The target is an acyl carrier protein from Bacillota.

Target sequence: MEKFIKKQLSELLDMDIDNIKNDENLLDYGVNSMIIVQLYVCLQEEYRVHLEDKLDLYRNHISIEDIIREMKEGVKNHD

Starting antibody Fv, with VH and VL each numbered sequentially: VH: EVKLEESGGGLVQPGGSLKLSCAASGFDFSKYFMSWVRQTPDKRLELVAATSPDGSFTYYPDSVKGRFTISRDRAKNTLYLQMSSLKSEDTAMYYCTRLYTVKNAYFAYWGQGTLVTVSA VL: DIVMTQSQKFMSTSVGDRVTVTCKASQNVYGYLAWYQQKPGQSPKGLIYSASTRASGVPDRFIGSGSGTDFTLTISNVQSGDLAEYFCQQTLGVQMTFGAGTKLELK

Computed backbone of the complex, before any changes:
Amino acid sequence: MEKFIKKQLSELLDMDIDNIKNDENLLDYGVNSMIIVQLYVCLQEEYRVHLEDKLDLYRNHISIEDIIREMKEGVKNHD
Amino acid sequence: EVKLEESGGGLVQPGGSLKLSCAASGFDFSKYFMSWVRQTPDKRLELVAATSPDGSFTYYPDSVKGRFTISRDRAKNTLYLQMSSLKSEDTAMYYCTRLYTVKNAYFAYWGQGTLVTVSA
Amino acid sequence: DIVMTQSQKFMSTSVGDRVTVTCKASQNVYGYLAWYQQKPGQSPKGLIYSASTRASGVPDRFIGSGSGTDFTLTISNVQSGDLAEYFCQQTLGVQMTFGAGTKLELK
Repeated sequence: MEKFIKKQLSELLDMDIDNIKNDENLLDYGVNSMIIVQLYVCLQEEYRVHLEDKLDLYRNHISIEDIIREMKEGVKNHD
Repeated sequence: EVKLEESGGGLVQPGGSLKLSCAASGFDFSKYFMSWVRQTPDKRLELVAATSPDGSFTYYPDSVKGRFTISRDRAKNTLYLQMSSLKSEDTAMYYCTRLYTVKNAYFAYWGQGTLVTVSA
Repeated sequence: DIVMTQSQKFMSTSVGDRVTVTCKASQNVYGYLAWYQQKPGQSPKGLIYSASTRASGVPDRFIGSGSGTDFTLTISNVQSGDLAEYFCQQTLGVQMTFGAGTKLELK
């Protein structure tokens, strides 16, 4: 999951993100809500889950750890 | 050249319904977020609907949630806004919009608008 | 929701003047801020994105600046064609909230 997220972020941002720590705020790297939505669309397709509109895409801090946690919660709820 | 052309506006009674269309050309329609932005008579601008490139994600503000539905027809390169339970405060010019890019996000492209008037 | 406040509803100016339009966000929006110009009878037009980057074809006299919560659009050497309404917009959240606008009028 982590590798897939990093691959998608690298493509969406057109930059190397390998040095971004999993707990760093992605907002500091140009990750806005539209990029997060696009990432979640990719994750929903890859992991066969529905991330419902109750996901808080409206944040002042979001990290790779946060995205992984949200995905693990979404997978449990669909299984 | 990116071109967006809205249609379907008009006069409707409170509680009525209306469906707006936006014909898109000059870009790969399937690759972009598409949106509807309205401008009320007092000139305020409000995003009223947005959808992801594949249509799987939608956003609505609380002011229209449950009453408005955004959809797209990729074969026709057309964006829609289905409006129901219309109120006088929904009176506005409705614009079809596209972002420049998700990385450099702003509404770079606007149609000419279509006027919706909700009046008793 | 992020609220965008343009405290000046109207500003009077003359051709050749320098004017500054302000915009304040209710929370940190980093540099995710756009400015639009709207002339009477026209659709809004993008001027500035990412707080300070001019959209294609926008003259150098339009200068966006700021970060976090406090943003400005400065118009140097105002032209008659610059007499329009100006809106800021946060582009951090999916709400993409607009300010209420500032109308630039001739004295």

Every structure and outcome here comes from computation, and no affinity has been measured.

## Trial 1: VL 92

The swap is VL leucine 92 to proline. This CDR-L3 leucine rests against target Leu27, and its backbone hydrogen-bonds to target Ser33. Is the variant predicted to bind worse than the starting design, our first incumbent?

Prediction: Yes, it is worse. Proline keeps the Ser33 bonding but loses Leu27, and VL Tyr32 loses its hydrogen bond to the target Val31 backbone. The short, rigid ring probably cannot replace leucine's hydrophobic reach.

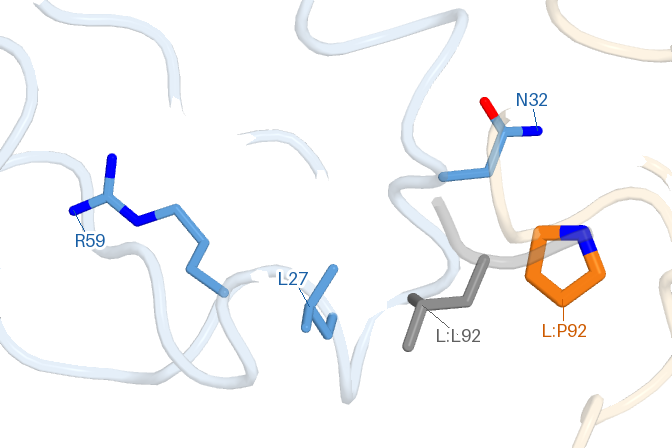
VL leucine 92 to proline near target Leu27, Asn32 and Arg59, with the old side chain gray, the new one orange and target residues blue. The close-ups each come from a single predicted structure, whose polar contacts are dashed; some don't hold up in repeat predictions, and the text doesn't count them.

## Trial 2: VL 95

VL glutamine 95 to serine shortens a CDR-L3 side chain lying against target Tyr58. Should this variant bind worse than the incumbent?

Prediction: No, about the same. Serine makes no lasting target contact, which suggests that glutamine's contact contributes little. Glutamine stays.

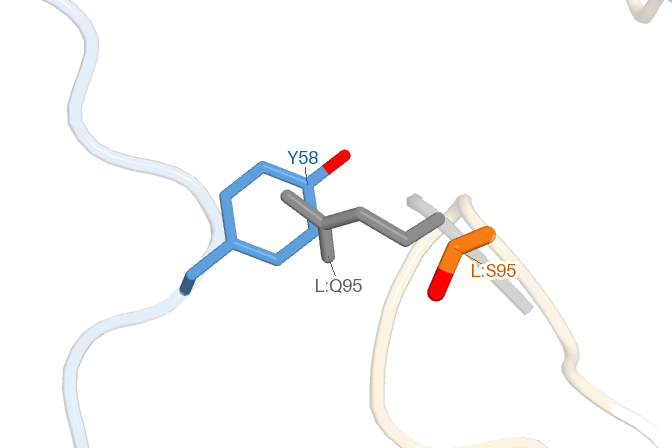
VL glutamine 95 to serine, beside target Tyr58.

## Trial 3: VL 93 and 94

This trial combines VL glycine 93 to isoleucine with VL valine 94 to isoleucine. In CDR-L3, the glycine only grazes target Ser33, Met34 and Tyr58, while the valine sits against Ser33. Is the pair predicted to improve on the incumbent?

Prediction: Yes, an improvement, and both swaps carry forward. VL Ile93 meets target Tyr58. VL Ile94 reaches target Met34 and Leu57 and gains a backbone hydrogen bond to Ser33, while VL Leu92 loses one. Better coverage of hydrophobic surface is the likely reason, though neither swap can be credited alone.

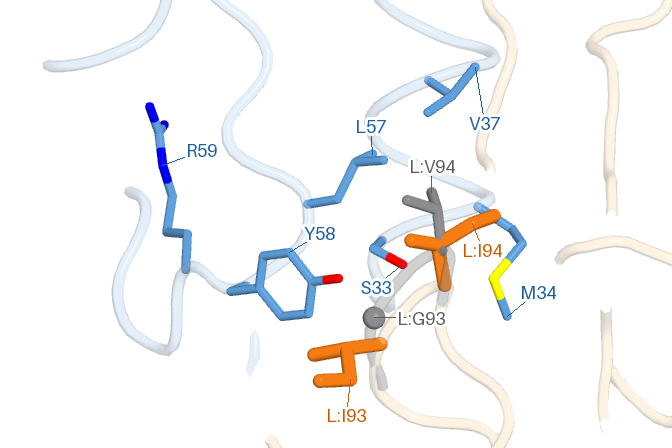
VL glycine 93 and valine 94, each to isoleucine, near target Ser33, Met34, Leu57 and Tyr58.

## Trial 4: VH 105

VH alanine 105 to proline alters a CDR-H3 residue that only brushes target Asn32 and Met34. Is the variant's modelled binding better, worse or the same?

Prediction: Better, so it becomes the incumbent. Proline settles against target Met34. VH Tyr59 and Tyr60 pick up target Tyr58 as VL Ile93 lets go of it, and VH Lys103 loses its packing against target Leu13. The ring may help by adding nonpolar contact and stiffening the loop.

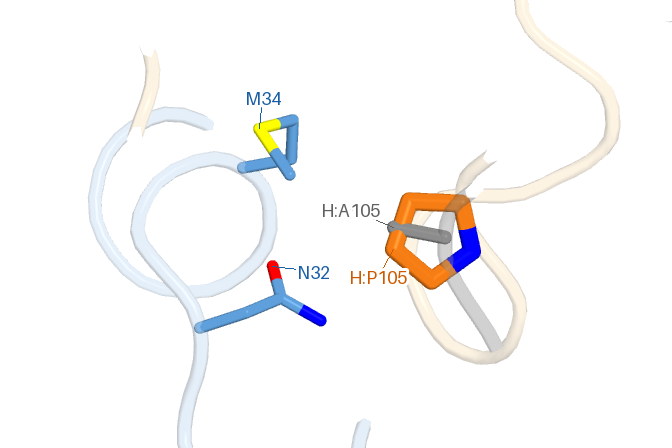
VH alanine 105 to proline, with target Asn32 and Met34.

## Trial 5: VH 33

The swap is VH phenylalanine 33 to leucine, in CDR-H1, where the ring lies against target Met34 and Val37. Does it compromise predicted recognition?

Prediction: No, recognition is essentially unaffected. Leucine only skims Met34, while VL Ile93 gains contact with target Leu27. That gain may compensate, or the ring may matter less than its contacts suggest. Phenylalanine stays.

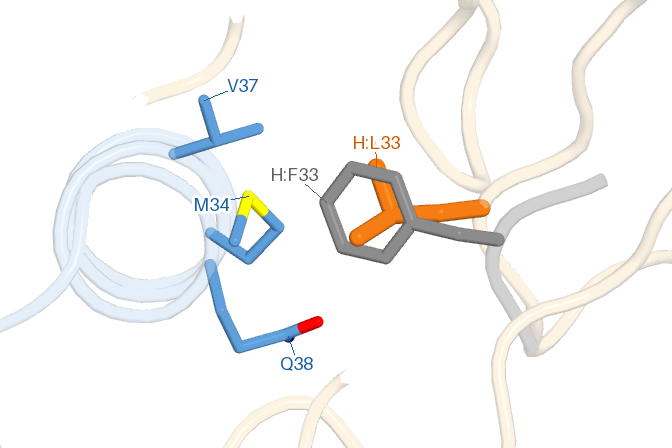
VH phenylalanine 33 to leucine, facing target Met34, Val37 and Gln38.

## Trial 6: VL 96

VL methionine 96 to arginine replaces a CDR-L3 side chain nestled against target Met34. Does the variant gain or lose predicted affinity?

Prediction: It loses a great deal, and methionine stays. Arginine still touches Met34, but probably buries a positive charge in nonpolar surroundings, giving up favorable contact with water. Contacts also shift in CDR-H2, which loses target Tyr40, Val41 and Gln44 and gains Leu57.

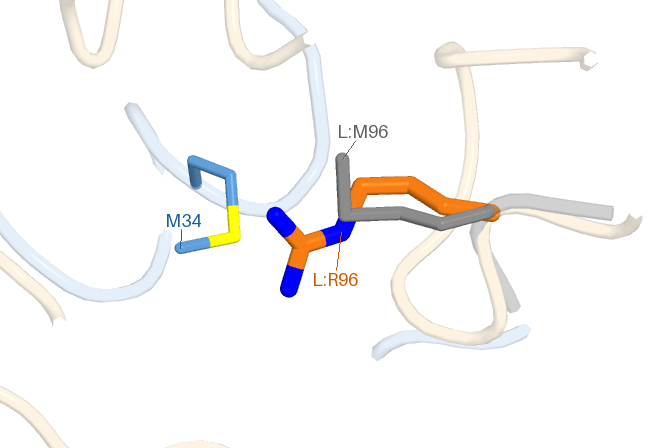
VL methionine 96 to arginine, next to target Met34.

## Trial 7: VL 32

The swap is VL tyrosine 32 to glutamine, in CDR-L1. The tyrosine lies against target Gly30 and Asn32, hydrogen-bonding to Asn32 and the Gly30 backbone. Is the variant predicted to bind worse than the incumbent?

Prediction: No, it is better, and it takes over as incumbent. Glutamine keeps that hydrogen bonding and the Asn32 packing, while VH Phe33 and Pro53 gain target Gln38. A slimmer, flexible amide may suit this polar loop and let the antibody seat differently. CDR-H2 shifts just as in trial 6, so that shift is unlikely to explain arginine's result.

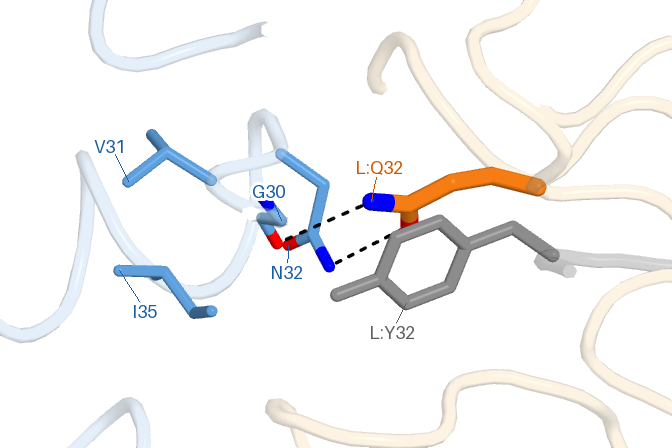
VL tyrosine 32 to glutamine, by target Gly30, Val31, Asn32 and Ile35.

## Trial 8: VL 95

VL glutamine 95 to aspartate puts a negative charge at a position that now has no persistent target contact. Should this variant bind worse than the incumbent?

Prediction: No, about the same. Aspartate and neighboring VL Ile94 both meet target Tyr58, without evident benefit. The position may be exposed enough to tolerate a charge. The incumbent stands.

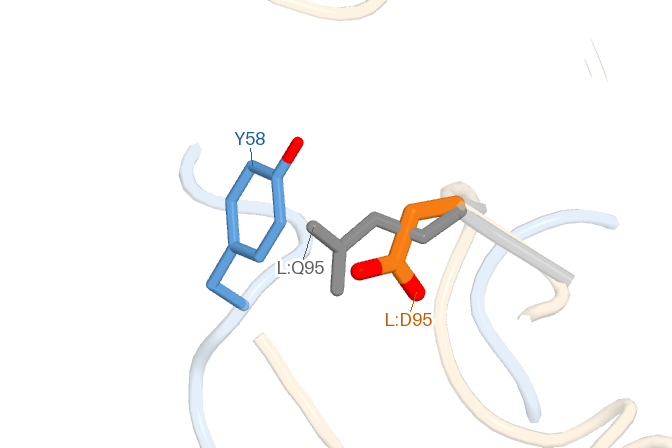
VL glutamine 95 to aspartate, beside target Tyr58.

## Trial 9: VH 59

VH tyrosine 59 to phenylalanine removes the hydroxyl from a CDR-H2 ring that only grazes target Tyr58. Is this predicted to be an improvement?

Prediction: No, roughly equal. Phenylalanine's contact is just as faint, so the hydroxyl seems dispensable. Tyrosine stays.

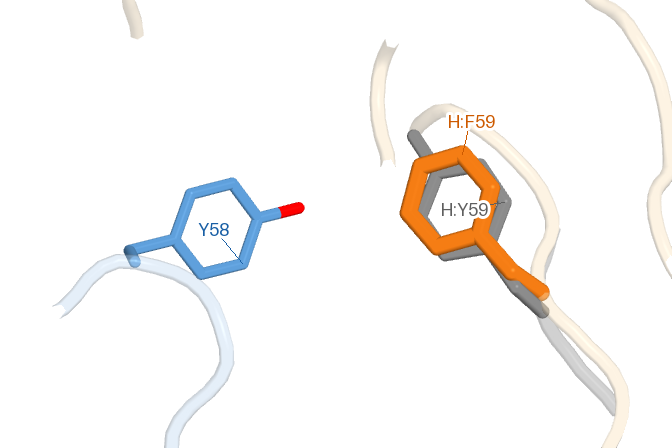
VH tyrosine 59 to phenylalanine, near target Tyr58.

## Trial 10: VH 105 and VL 32

This trial pairs VH proline 105 to tryptophan with VL glutamine 32 to alanine. The proline touches target Met34, and the glutamine hydrogen-bonds to target Asn32 and the Gly30 backbone. Is modelled binding better, worse or the same?

Prediction: Far worse, and neither swap is kept. Tryptophan spreads over target Asn32, Met34 and Ile35, but alanine loses hold of the target. VH Val102 also loses its backbone hydrogen bond to Asn32 and its Ile35 contact. Crowding by tryptophan, lost polar bonding from alanine, or both could be responsible.

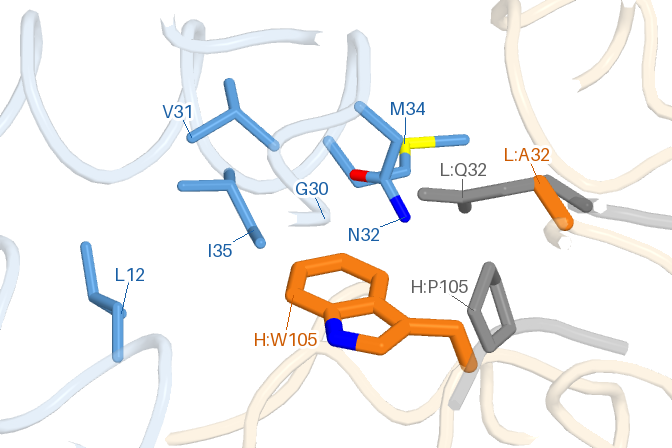
VH proline 105 to tryptophan and VL glutamine 32 to alanine, around target Gly30, Asn32, Met34 and Ile35.

## Trial 11: VH 102

VH valine 102 to isoleucine enlarges a CDR-H3 residue that rests on target Met34 and Ile35 and hydrogen-bonds through its backbone to Asn32. Does it compromise predicted recognition?

Prediction: No, recognition is about unchanged. Isoleucine keeps these contacts and adds target Gln38, while VH Leu99 loses target Met34. Either branched hydrophobic residue appears to fit, and valine stays.

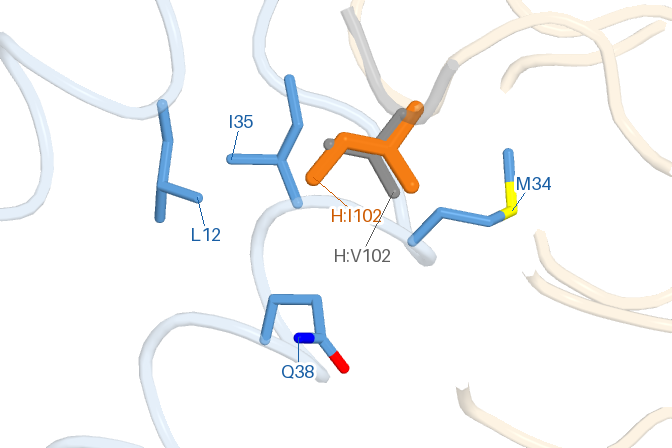
VH valine 102 to isoleucine, near target Leu12, Met34, Ile35 and Gln38.

## Trial 12: VH 54

VH aspartate 54 to tryptophan places a large ring in CDR-H2, where aspartate only brushes target Val41. Does the variant gain or lose predicted affinity?

Prediction: Neither; affinity is roughly conserved. Tryptophan finds no stable contact, probably because this position lies at the rim of the interface. Aspartate stays.

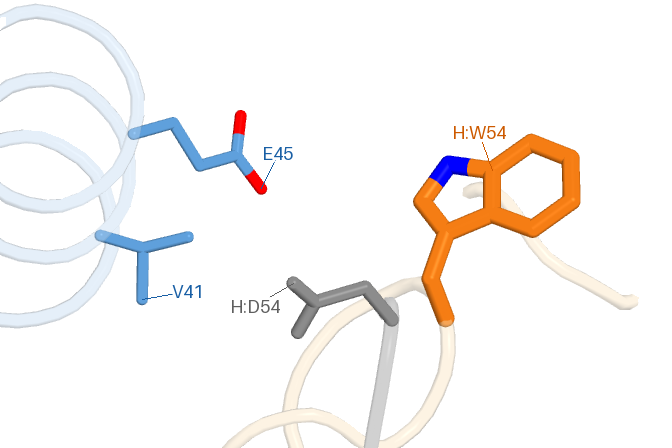
VH aspartate 54 to tryptophan, near target Val41 and Glu45.

## Trial 13: VH 54

VH aspartate 54 to asparagine removes the charge from the same side chain skimming target Val41. Is the variant predicted to bind worse than the incumbent?

Prediction: No, it is equivalent, and the swap is set aside. Asparagine hydrogen-bonds to target Glu45, but an exposed bond like this may simply replace one with water.

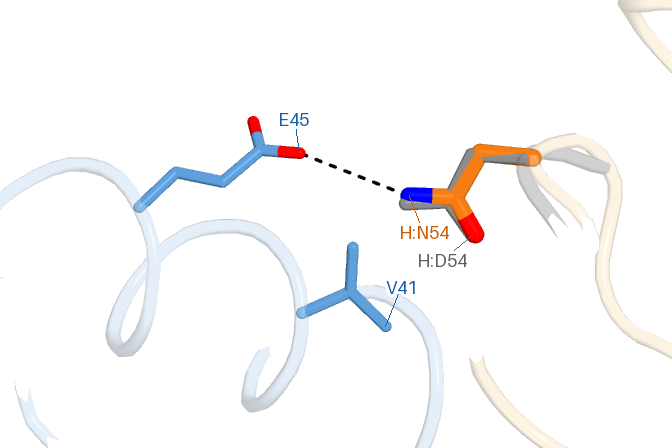
VH aspartate 54 to asparagine, with target Val41 and Glu45.

## Trial 14: VL 30 and 91

The swaps are VL tyrosine 30 to leucine and VL threonine 91 to tyrosine. In CDR-L1, the tyrosine covers target Leu27 and Asp28; in CDR-L3, the threonine has only faint contact with target Asn32 and Met34. Should this variant bind worse than the incumbent?

Prediction: Yes, worse, so both are dropped. Leucine retains only Leu27, and the new tyrosine merely grazes Asn32. VH Lys103 trades its salt bridge with target Asp14 for hydrogen bonds to target Asn32 and the Leu13 backbone. Reduced coverage at VL 30 or bulk at VL 91 could be the cause.

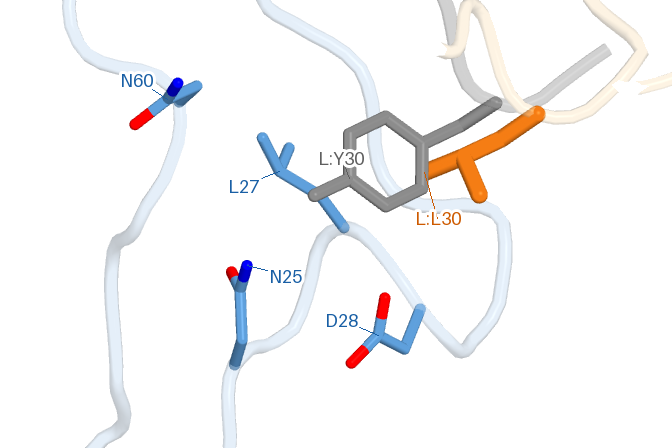
VL tyrosine 30 to leucine, near target Asn25, Leu27, Asp28 and Asn60.

## Trial 15: VL 30

VL tyrosine 30 to tryptophan enlarges the ring lying on target Leu27 and Asp28. Is this predicted to improve on the incumbent?

Prediction: No, roughly equal. Tryptophan holds on to Leu27 and hydrogen-bonds to Asp28, so either aromatic residue seems able to serve both neighbors. Tyrosine stays.

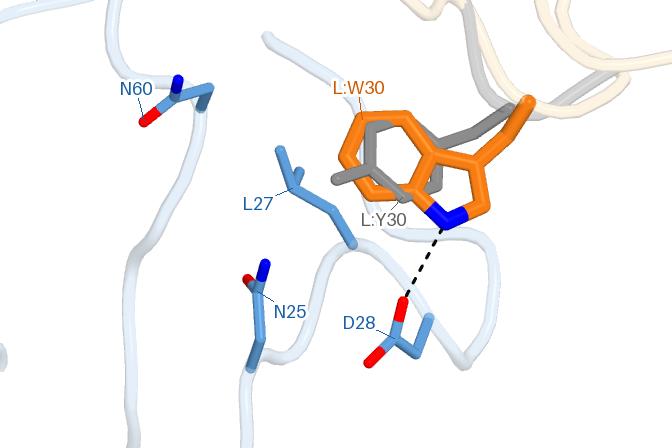
VL tyrosine 30 to tryptophan, near target Asn25, Leu27, Asp28 and Asn60.

## Trial 16: VL 95

VL glutamine 95 to asparagine shortens an amide side chain with no lasting hold on the target. Is modelled binding better, worse or the same?

Prediction: The same, and glutamine remains. Asparagine only brushes target Tyr58. Together with serine and aspartate, this suggests that the position contributes little.

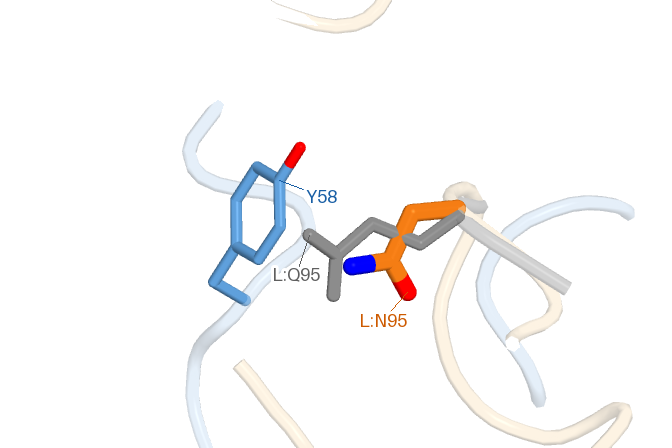
VL glutamine 95 to asparagine, beside target Tyr58.

## Trial 17: VH 54 and 56

This trial combines VH aspartate 54 to threonine with VH serine 56 to threonine. Both CDR-H2 residues graze target Val41, and the serine also skims target Glu52. Does the pair compromise predicted recognition?

Prediction: No, recognition is about unchanged. VH Thr54 makes no stable contact and VH Thr56 only brushes Val41, consistent with a tolerant rim. Neither swap is kept.

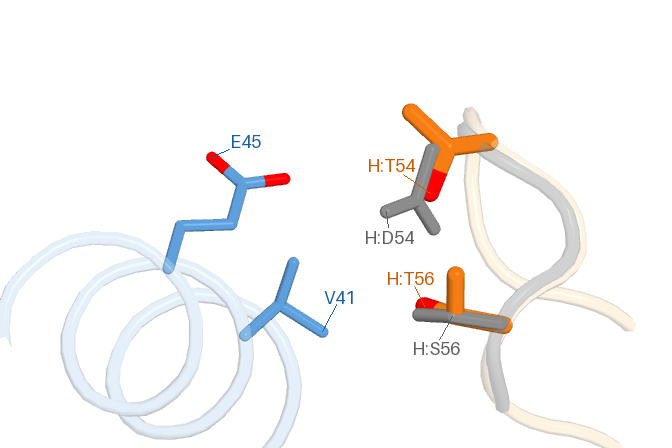
VH aspartate 54 and serine 56, each to threonine, near target Val41 and Glu45.

## The final design

The best design is the incumbent from trial 7, predicted to bind far better than the start, with a confidently modelled interface. It carries VL glycine 93 to isoleucine, VL valine 94 to isoleucine, VH alanine 105 to proline and VL tyrosine 32 to glutamine.

Final sequence: VH: EVKLEESGGGLVQPGGSLKLSCAASGFDFSKYFMSWVRQTPDKRLELVAATSPDGSFTYYPDSVKGRFTISRDRAKNTLYLQMSSLKSEDTAMYYCTRLYTVKNPYFAYWGQGTLVTVSA VL: DIVMTQSQKFMSTSVGDRVTVTCKASQNVYGQLAWYQQKPGQSPKGLIYSASTRASGVPDRFIGSGSGTDFTLTISNVQSGDLAEYFCQQTLIIQMTFGAGTKLELK

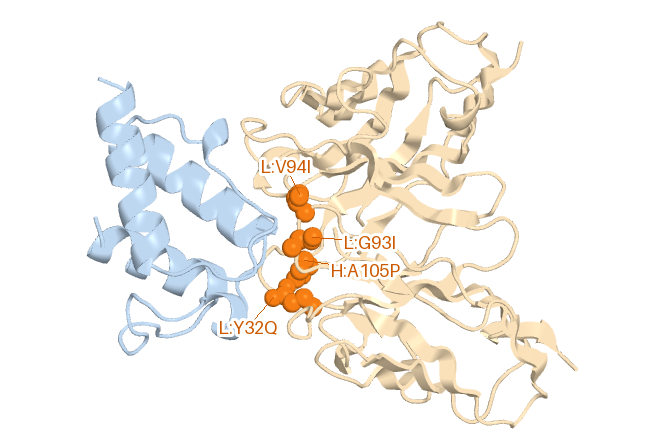
The whole final complex, with the target pale blue, the binder pale orange and side chains that differ from the start as orange spheres.

## What the target wants

The predictions favor nonpolar side chains around target Met34, supplied by VH Phe33, Leu99, Val102 and Pro105 and VL Met96. Leucine also serves at VH 33, and isoleucine at VH 102. Hydrophobic coverage extends to target Leu57 and Tyr58 through the isoleucine pair at VL 93 and 94, and to Val37, Leu55 and Leu57 through VH Phe57.

At target Gly30, Asn32 and Ser33, the models favor hydrogen bonding, from glutamine at VL 32 and the backbones of VH Val102, VL Leu92 and VL Ile94. Tyrosine or tryptophan at VL 30 suits target Leu27 and Asp28. VH Lys103 forms a salt bridge with target Asp14, though its value is not tested alone.

The predictions argue against arginine at VL 96, proline at VL 92, tryptophan at VH 105 combined with alanine at VL 32, and leucine at VL 30 combined with tyrosine at VL 91. The swaps tried at VL 95 and VH 54, 56 and 59 make little predicted difference, even when they add a contact.